# Design review: a minibinder for a PadR family regulator

The target was the transcription regulator PadR N-terminal domain-containing protein.

Target sequence: MIPLARLTPATVDVLRVLLDDGASVWGMLVIKRTGRPAGSVYPILERLEGAGWVASSWEPDTDRSGPRRRLYELTGDGAQAARSAVERFDAAALAKAPKTAKRPTAAAVRLSGAEARA

Starting binder: SLEERVAETLRQIALGYPYANPELRRDFAKFMKDFRESVGKRDPALLLQIAEDLLEYVREEIAKAKAAQ

Backbone model:
Amino acid sequence: MIPLARLTPATVDVLRVLLDDGASVWGMLVIKRTGRPAGSVYPILERLEGAGWVASSWEPDTDRSGPRRRLYELTGDGAQAARSAVERFDAAALAKAPKTAKRPTAAAVRLSGAEARA
Amino acid sequence: SLEERVAETLRQIALGYPYANPELRRDFAKFMKDFRESVGKRDPALLLQIAEDLLEYVREEIAKAKAAQ
């Protein structure tokens, strides 16, 4: 499984849907749940599958005529990675929030900066 | 060809349009705007998957509306 170095808000939104459902998910459901366009959602799902975070399968036993649905689900390793990525994304967004976030003290901020200068 | 299959899929969606409620028609309009902006920029196989998923979505929503009657 390949880690993804940069997660966009759109990618995080897709990961939230996959984590929340806990089962295989049709791409159109992800579009409706995220409000993101198909032109963003499907390439994200394809990239996640290529990195090993997501697996896809075709609907096996359907009575419907017409094309089978491709369903997406997080792999076991992908679910762990997605939880960590969403948590890091949320933590980073919270650290930038102005009034409602707990701000570190000036000393705590300087200690974080000391790590950067080392 | 993949392009011919995309065109046929869109034609099948259009056959369902008169039976679509206003919410479904709005969903379709948003999808078609995005699809047009994506033509020529994405892999034809991915475009076919998107079109086929929309067709199935339209069919399912029409069938649900009929079952609710």
């Amino acid at each position: 499984m390949i880690p993804l170095a940069r997660l966009t808000p759109a990618t995080v939104d897709v990961l939230r849907v996959l984590l929340d459902d806990g089962a295989s998910v049709w791409g159109m459901l992800v579009i409706k749940r995220t409000g993101r366009p198909a032109g963003s959602v499907y390439p994200i799902l394809e990239r996640l599958e290529g990195a090993g975070w997501v697996a896809s399968s075709w609907e096996p036993d359907t009575d419907r005529s017409g094309p089978r649905r491709r369903l997406y689900e997080l792999t076991g390793d992908g679910a762990q990675a997605a939880r960590s990525a969403v948590e890091r994304f949320d933590a980073a967004a919270l650290a930038k929030a102005p009034k409602t976030a707990k701000r570190p003290t000036a000393a705590a901020v300087r200690l974080s900066g000391a790590e950067a200068r080392a | 060809s993949l392009e011919e299959r995309v065109a046929e899929t869109l034609r099948q969606i259009a056959l369902g349009y008169p039976y679509a409620n206003p919410e479904l028609r709005r969903d379709f309009a948003k999808f078609m705007k995005d699809f047009r902006e994506s033509v020529g920029k994405r892999d034809p196989a991915l475009l076919l998957q998107i079109a086929e998923d929309l067709l199935e979505y339209v069919r399912e929503e029409i069938a649900k509306a009929k079952a609710a009657q």

All structures and binding outcomes were computed, not measured.

## Trial 1

For the p.Asp34Ser variant, binding was expected to be weaker than the starting design's. In binder helix 2, Asp34 had rested against target Pro37 and hydrogen-bonded to the Ala38 backbone. The variant could not be placed reliably, leaving serine's behaviour here unclear.

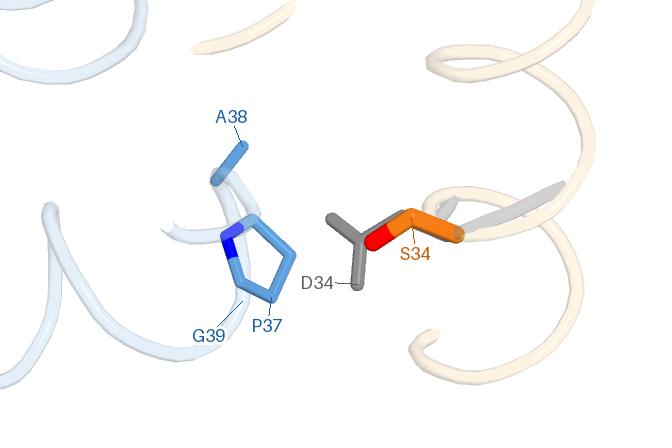
Binder p.Asp34Ser overlaid on the earlier pose, with the old side chain gray, the new one orange, and target Pro37, Ala38 and Gly39 blue. Throughout, dashed lines are the polar contacts of just the one model drawn; the text goes by what most predictions agree on, which may be fewer bonds.

## Trial 2

With p.Gln49Val, predicted binding dropped sharply. Gln49, in binder helix 3, had lain against target Tyr42 and hydrogen-bonded to Tyr72. No dependable model emerged, but valine's short, nonpolar side chain cannot make that bond.

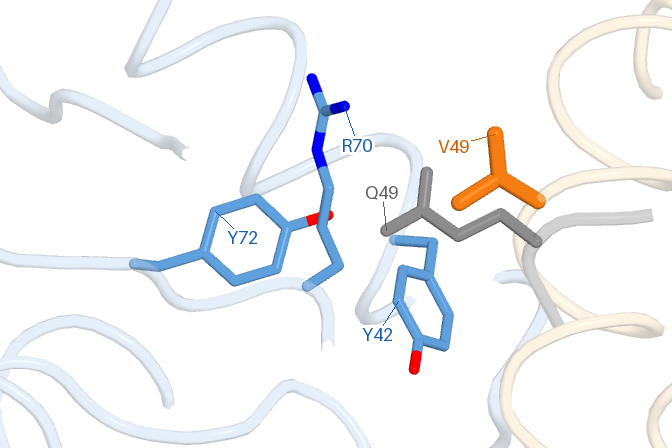
Binder p.Gln49Val beside target Tyr42, Arg70 and Tyr72.

## Trial 3

The p.Gln49Trp variant was predicted to bind worse, and its placement was uncertain. With both a smaller and a larger replacement faring poorly, glutamine's reach and amide seemed suited to target Tyr42 and Tyr72.

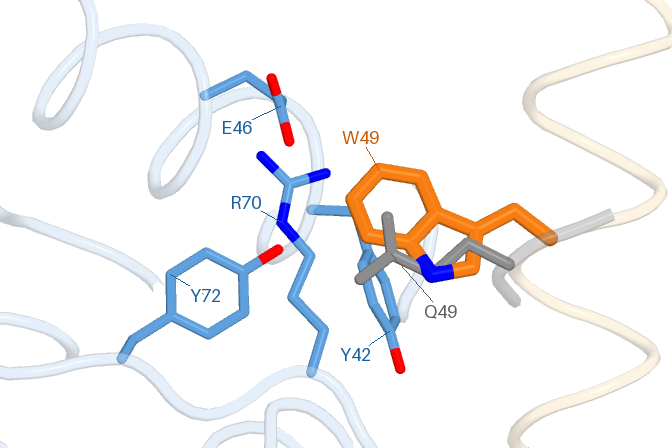
Binder p.Gln49Trp with target Tyr42, Glu46, Arg70 and Tyr72.

## Trial 4

For p.Asp34Leu, expected binding was weaker than the starting design's. Leucine's side chain cannot hydrogen-bond to the target Ala38 backbone, a plausible cost, although the model was too uncertain to confirm it.

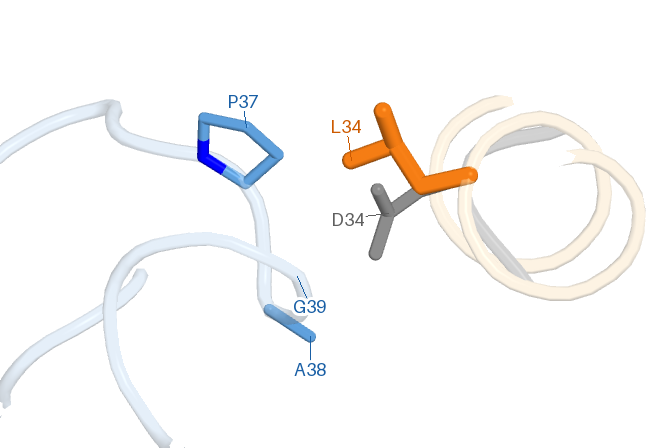
Binder p.Asp34Leu overlaid on the earlier pose, near target Pro37, Ala38 and Gly39.

## Trial 5

With p.Leu46Val, p.Ile50Met, p.Glu52Phe and p.Arg59Phe together, predicted binding went down. Along binder helix 3, Leu46 had contacted target Tyr42 and Pro43, Ile50 had met Ala38 and Tyr42, Glu52 had touched Pro67, and Arg59 had grazed Ser65 and Gly66. The new contacts were unresolved, and no single substitution could be blamed.

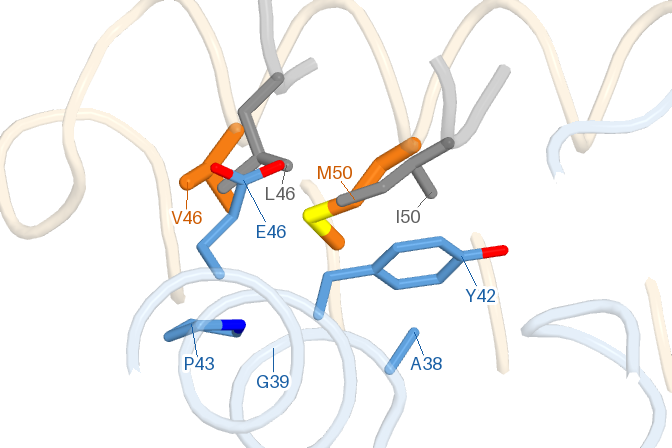
Binder p.Leu46Val and p.Ile50Met near target Ala38, Tyr42 and Pro43.

## Trial 6

The variant combining p.Asp34Asn, p.Glu52Val, p.Tyr57Phe and p.Arg59Thr was predicted to bind worse. It lacked the binder Tyr57 hydroxyl, the likely source of a hydrogen bond to target Lys32, and the negative charge beside the target Ala38 backbone. Either might have mattered, but there was no trustworthy complex to inspect.

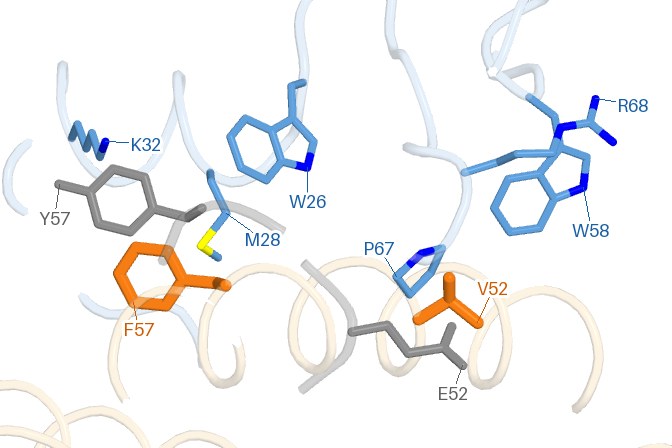
Binder p.Tyr57Phe and p.Glu52Val near target Trp26, Met28, Lys32 and Pro67.

## Trial 7

For p.Asp53Ile, binding was expected to be far weaker than the starting design's. Midway along binder helix 3, Asp53 had hydrogen-bonded to target Trp26 and Tyr42 while nestling against both and Met28. The variant had no reliable placement; losing those polar bonds was a likely cause of the decline.

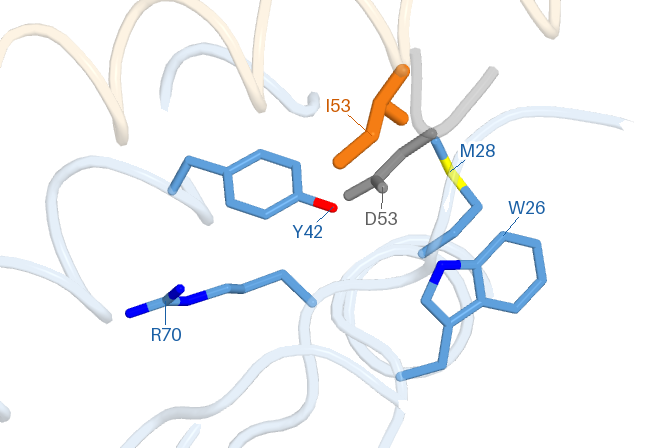
Binder p.Asp53Ile among target Trp26, Met28, Tyr42 and Arg70.

## Trial 8

With p.Glu60Trp, computed binding fell. Glu60, late in binder helix 3, had formed a salt bridge with target Arg69. The neutral indole could not preserve that charge pair, and where it settled remained uncertain.

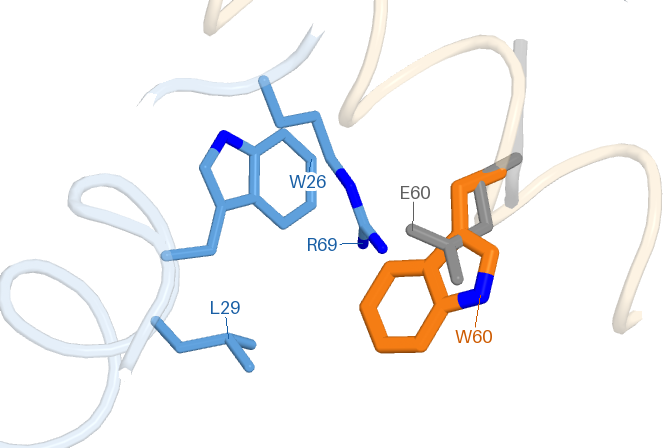
Binder p.Glu60Trp with target Trp26, Leu29 and Arg69.

## Trial 9

The p.Tyr57Asp variant was predicted to bind worse. Binder Tyr57 had leaned on target Trp26, Met28 and Lys32, hydrogen-bonding to the last. No convincing arrangement emerged, but any attraction between aspartate and the lysine apparently failed to replace what tyrosine supplied.

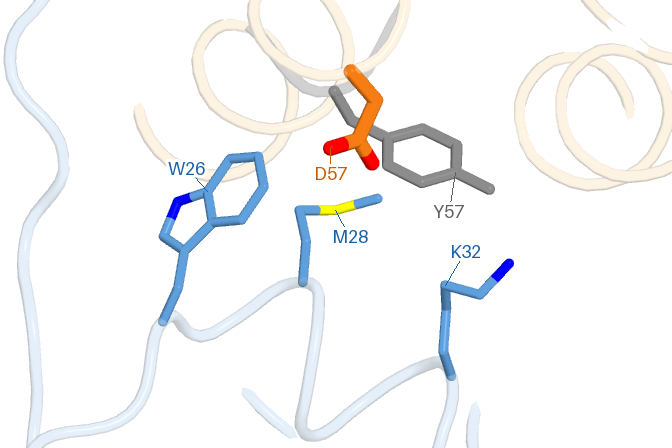
Binder p.Tyr57Asp overlaid on the earlier pose, near target Trp26, Met28 and Lys32.

## Trial 10

For p.Arg59Asn, expected binding was on par with the starting design's. Binder Arg59 had only brushed target Ser65 and Gly66, and Asn59 made no lasting contact, suggesting a peripheral position. Binder Gln49 gained a hydrogen bond to target Arg70 without evident benefit. The substitution was not kept.

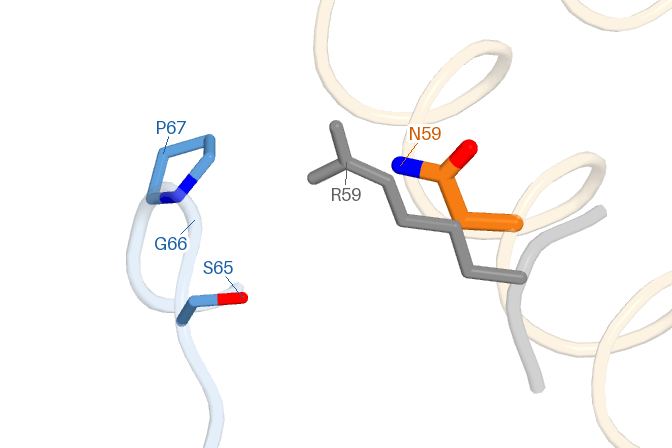
Binder p.Arg59Asn beside target Ser65, Gly66 and Pro67.

## Trial 11

The p.Asp27Tyr variant bound worse in the predictions. Asp27, in binder helix 2, had made a salt bridge with target Lys32. Removing its charge may have been the cost, though tyrosine's contacts could not be established. The starting binder remained the best design so far.

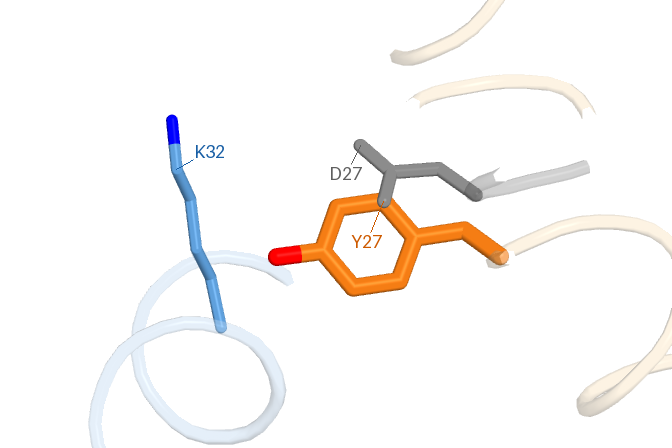
Binder p.Asp27Tyr with target Lys32.

## Trial 12

With p.Glu56Ile, predicted binding went up. In binder helix 3, Glu56 had touched target Trp26 and formed a salt bridge with Arg64. Ile56 kept the Trp26 contact and fitted against the target loop at Pro67, Arg68 and Arg69, while binder Asp53 lost contact with target Met28.

Nonpolar contact with the rings and the arginines' hydrocarbon stems plausibly outweighed the lost charge pair. This variant became the best design so far.

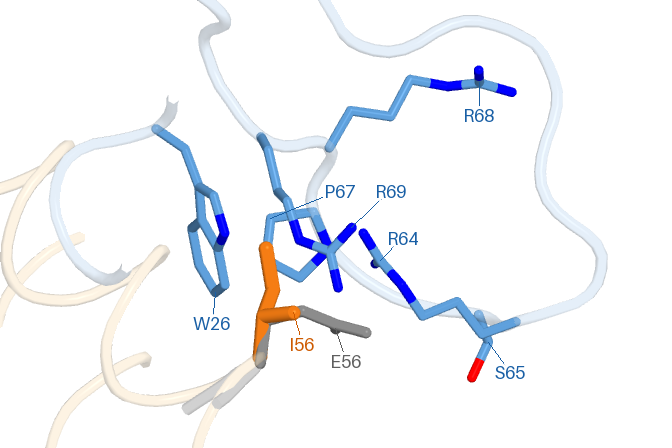
Binder p.Glu56Ile among target Trp26, Arg64, Pro67, Arg68 and Arg69.

## Trial 13

The variant adding p.Arg42Lys, p.Leu46Phe, p.Leu55Val and p.Tyr57Ile was predicted to bind far worse than the best design so far. Binder loop residue Arg42 had contacted target Pro43, Leu46 had met Tyr42 and Pro43, Leu55 had touched Pro67, and Tyr57 had engaged Met28 and Lys32. Several patches thus changed at once, and without a credible complex their effects could not be separated.

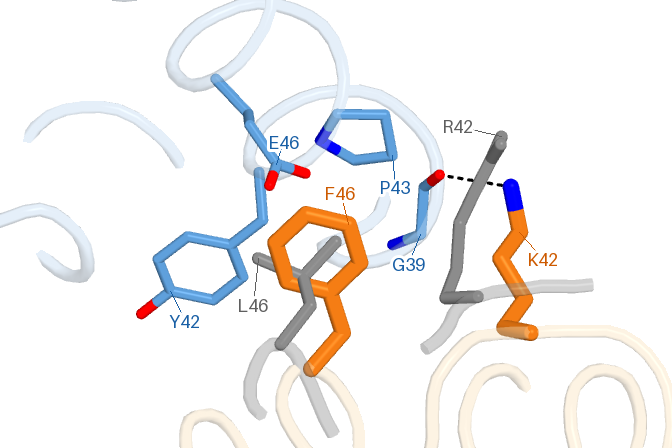
Binder p.Leu46Phe and p.Arg42Lys near target Gly39, Tyr42, Pro43 and Glu46.

## Trial 14

For p.Ile50Met, binding was expected to be far stronger than that of the best design so far. In that design, binder Ile50 had contacted only target Tyr42; Met50 reached Ala38 too. Binder Phe31 gained contact with target Tyr42 and binder Asp34 with Gly39, while binder Leu46 lost Pro43.

Flexible, unbranched methionine may have let both binder helices settle better against the target helix. The substitution was carried forward, although it had been part of the unfavorable combination in trial 5.

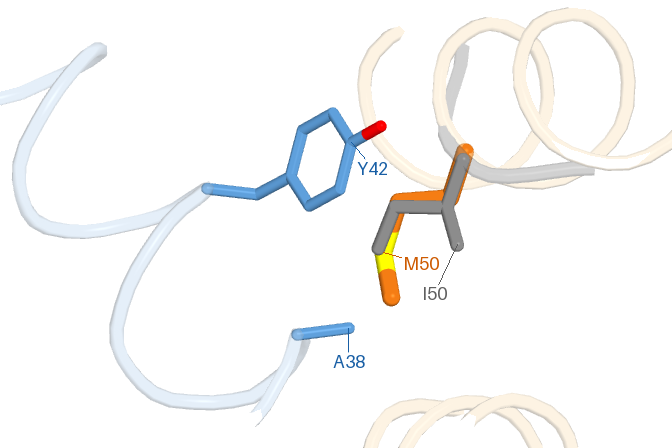
Binder p.Ile50Met beside target Ala38 and Tyr42.

## Trial 15

With p.Asp27Glu, p.Ile56Leu, p.Arg59His and p.Glu60Asp, modelled binding declined. Binder Glu27 formed a salt bridge with target Lys32, which Asp27 by then only grazed. Leu56 exchanged target Arg68 for Arg64, His59 made no persistent contact, and binder Asp34 lost target Gly39.

The shorter Asp60 also gave up the salt bridge to target Arg69. That loss echoed trial 8 but was not isolated here. None of these substitutions was kept.

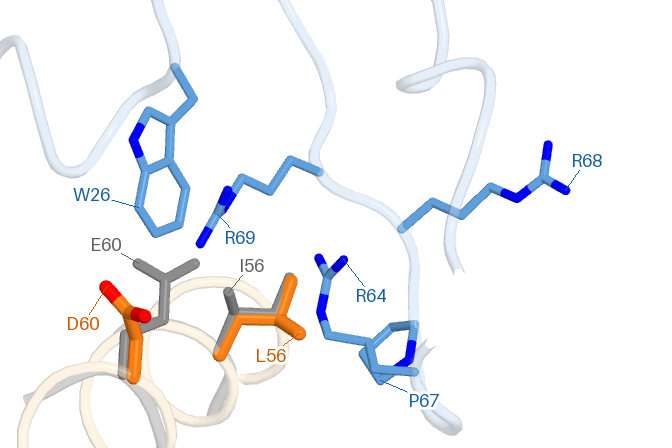
Binder p.Ile56Leu and p.Glu60Asp with target Trp26, Arg64, Pro67, Arg68 and Arg69.

## Trial 16

The variant combining p.Leu15Ala, p.Gly16Leu, p.Asp34Ser and p.Asp43Ser was predicted to bind better. Positions 15 and 16, in binder helix 1, had no stable target contact before or after. Ser34 stayed against target Ala38 but hydrogen-bonded to the backbone of Gly39 instead. In the binder loop, Ser43 removed a negative charge near target Glu46, possibly easing repulsion.

Since p.Asp34Ser alone had been unfavorable in trial 1, either its effect depended on context or its companions compensated. All four were carried forward, with none credited individually.

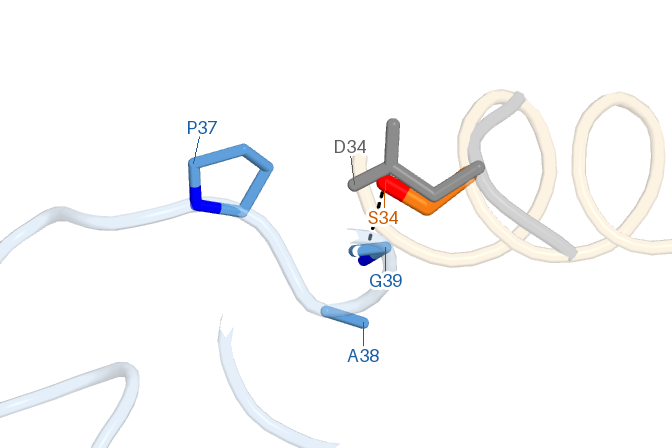
Binder p.Asp34Ser with target Pro37, Ala38 and Gly39.

## Trial 17

For p.Leu46His, p.Met50Glu, p.Glu52Leu and p.Asp53Val together, expected binding was far weaker than that of the best design so far. Around target Tyr42, binder positions 46 and 50 turned polar while position 53 lost its hydrogen-bonding group; Glu52 had contacted target Pro67. The complex was unresolved, but this reversal of polarity was a plausible cause, consistent with trial 7.

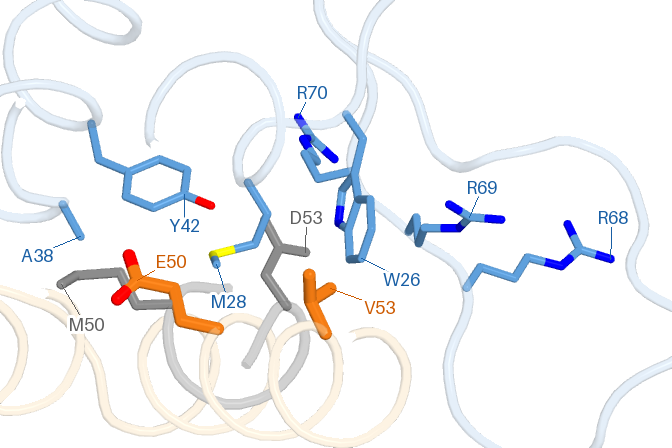
Binder p.Asp53Val and p.Met50Glu near target Trp26, Met28, Ala38 and Tyr42.

## The best design overall

The trial 16 variant ranked highest, with predicted binding far stronger than the starting design's. It carried p.Leu15Ala, p.Gly16Leu, p.Asp34Ser, p.Asp43Ser, p.Ile50Met and p.Glu56Ile.

Final sequence: SLEERVAETLRQIAALYPYANPELRRDFAKFMKSFRESVGKRSPALLLQMAEDLLIYVREEIAKAKAAQ

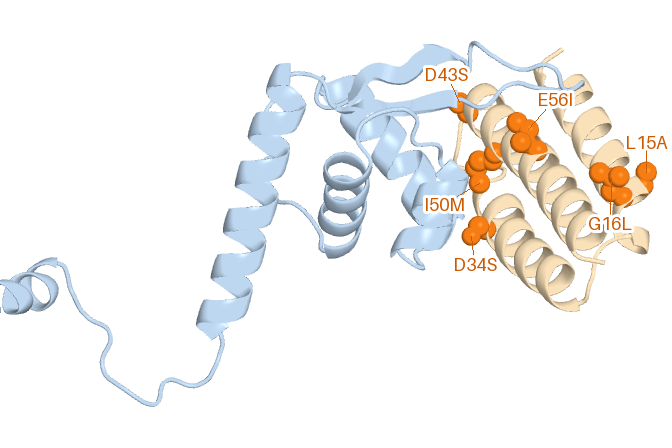
The final complex, with the target pale blue, the binder pale orange and side chains differing from the start as orange spheres.

## What this target wants from a binder

The predictions favored an interface carried by binder helix 3, mixing nonpolar and polar contacts around target Tyr42 and Trp26. The clearest gains came from methionine at binder position 50, against target Ala38 and Tyr42, and isoleucine at 56, against Trp26 and the Pro67 loop. Binder Phe31 and Leu46 added nonpolar cover around Tyr42.

They also favored keeping binder Gln49 for its hydrogen bond to target Tyr72, Asp53 for its bond to Tyr42, Tyr57 against Met28, and Glu60 for its reach to Arg69. A small hydrogen-bonding residue at binder position 34 and a neutral one at 43 suited the best design, though both serines were supported only in combination.

The changes most clearly disfavored were hydrophobic replacements at binder positions 49 and 53, followed by aromatics at 27 or 60, leucine at 34 and aspartate at 57. Those variants lacked reliable modelled complexes, so the reasons remained inferences.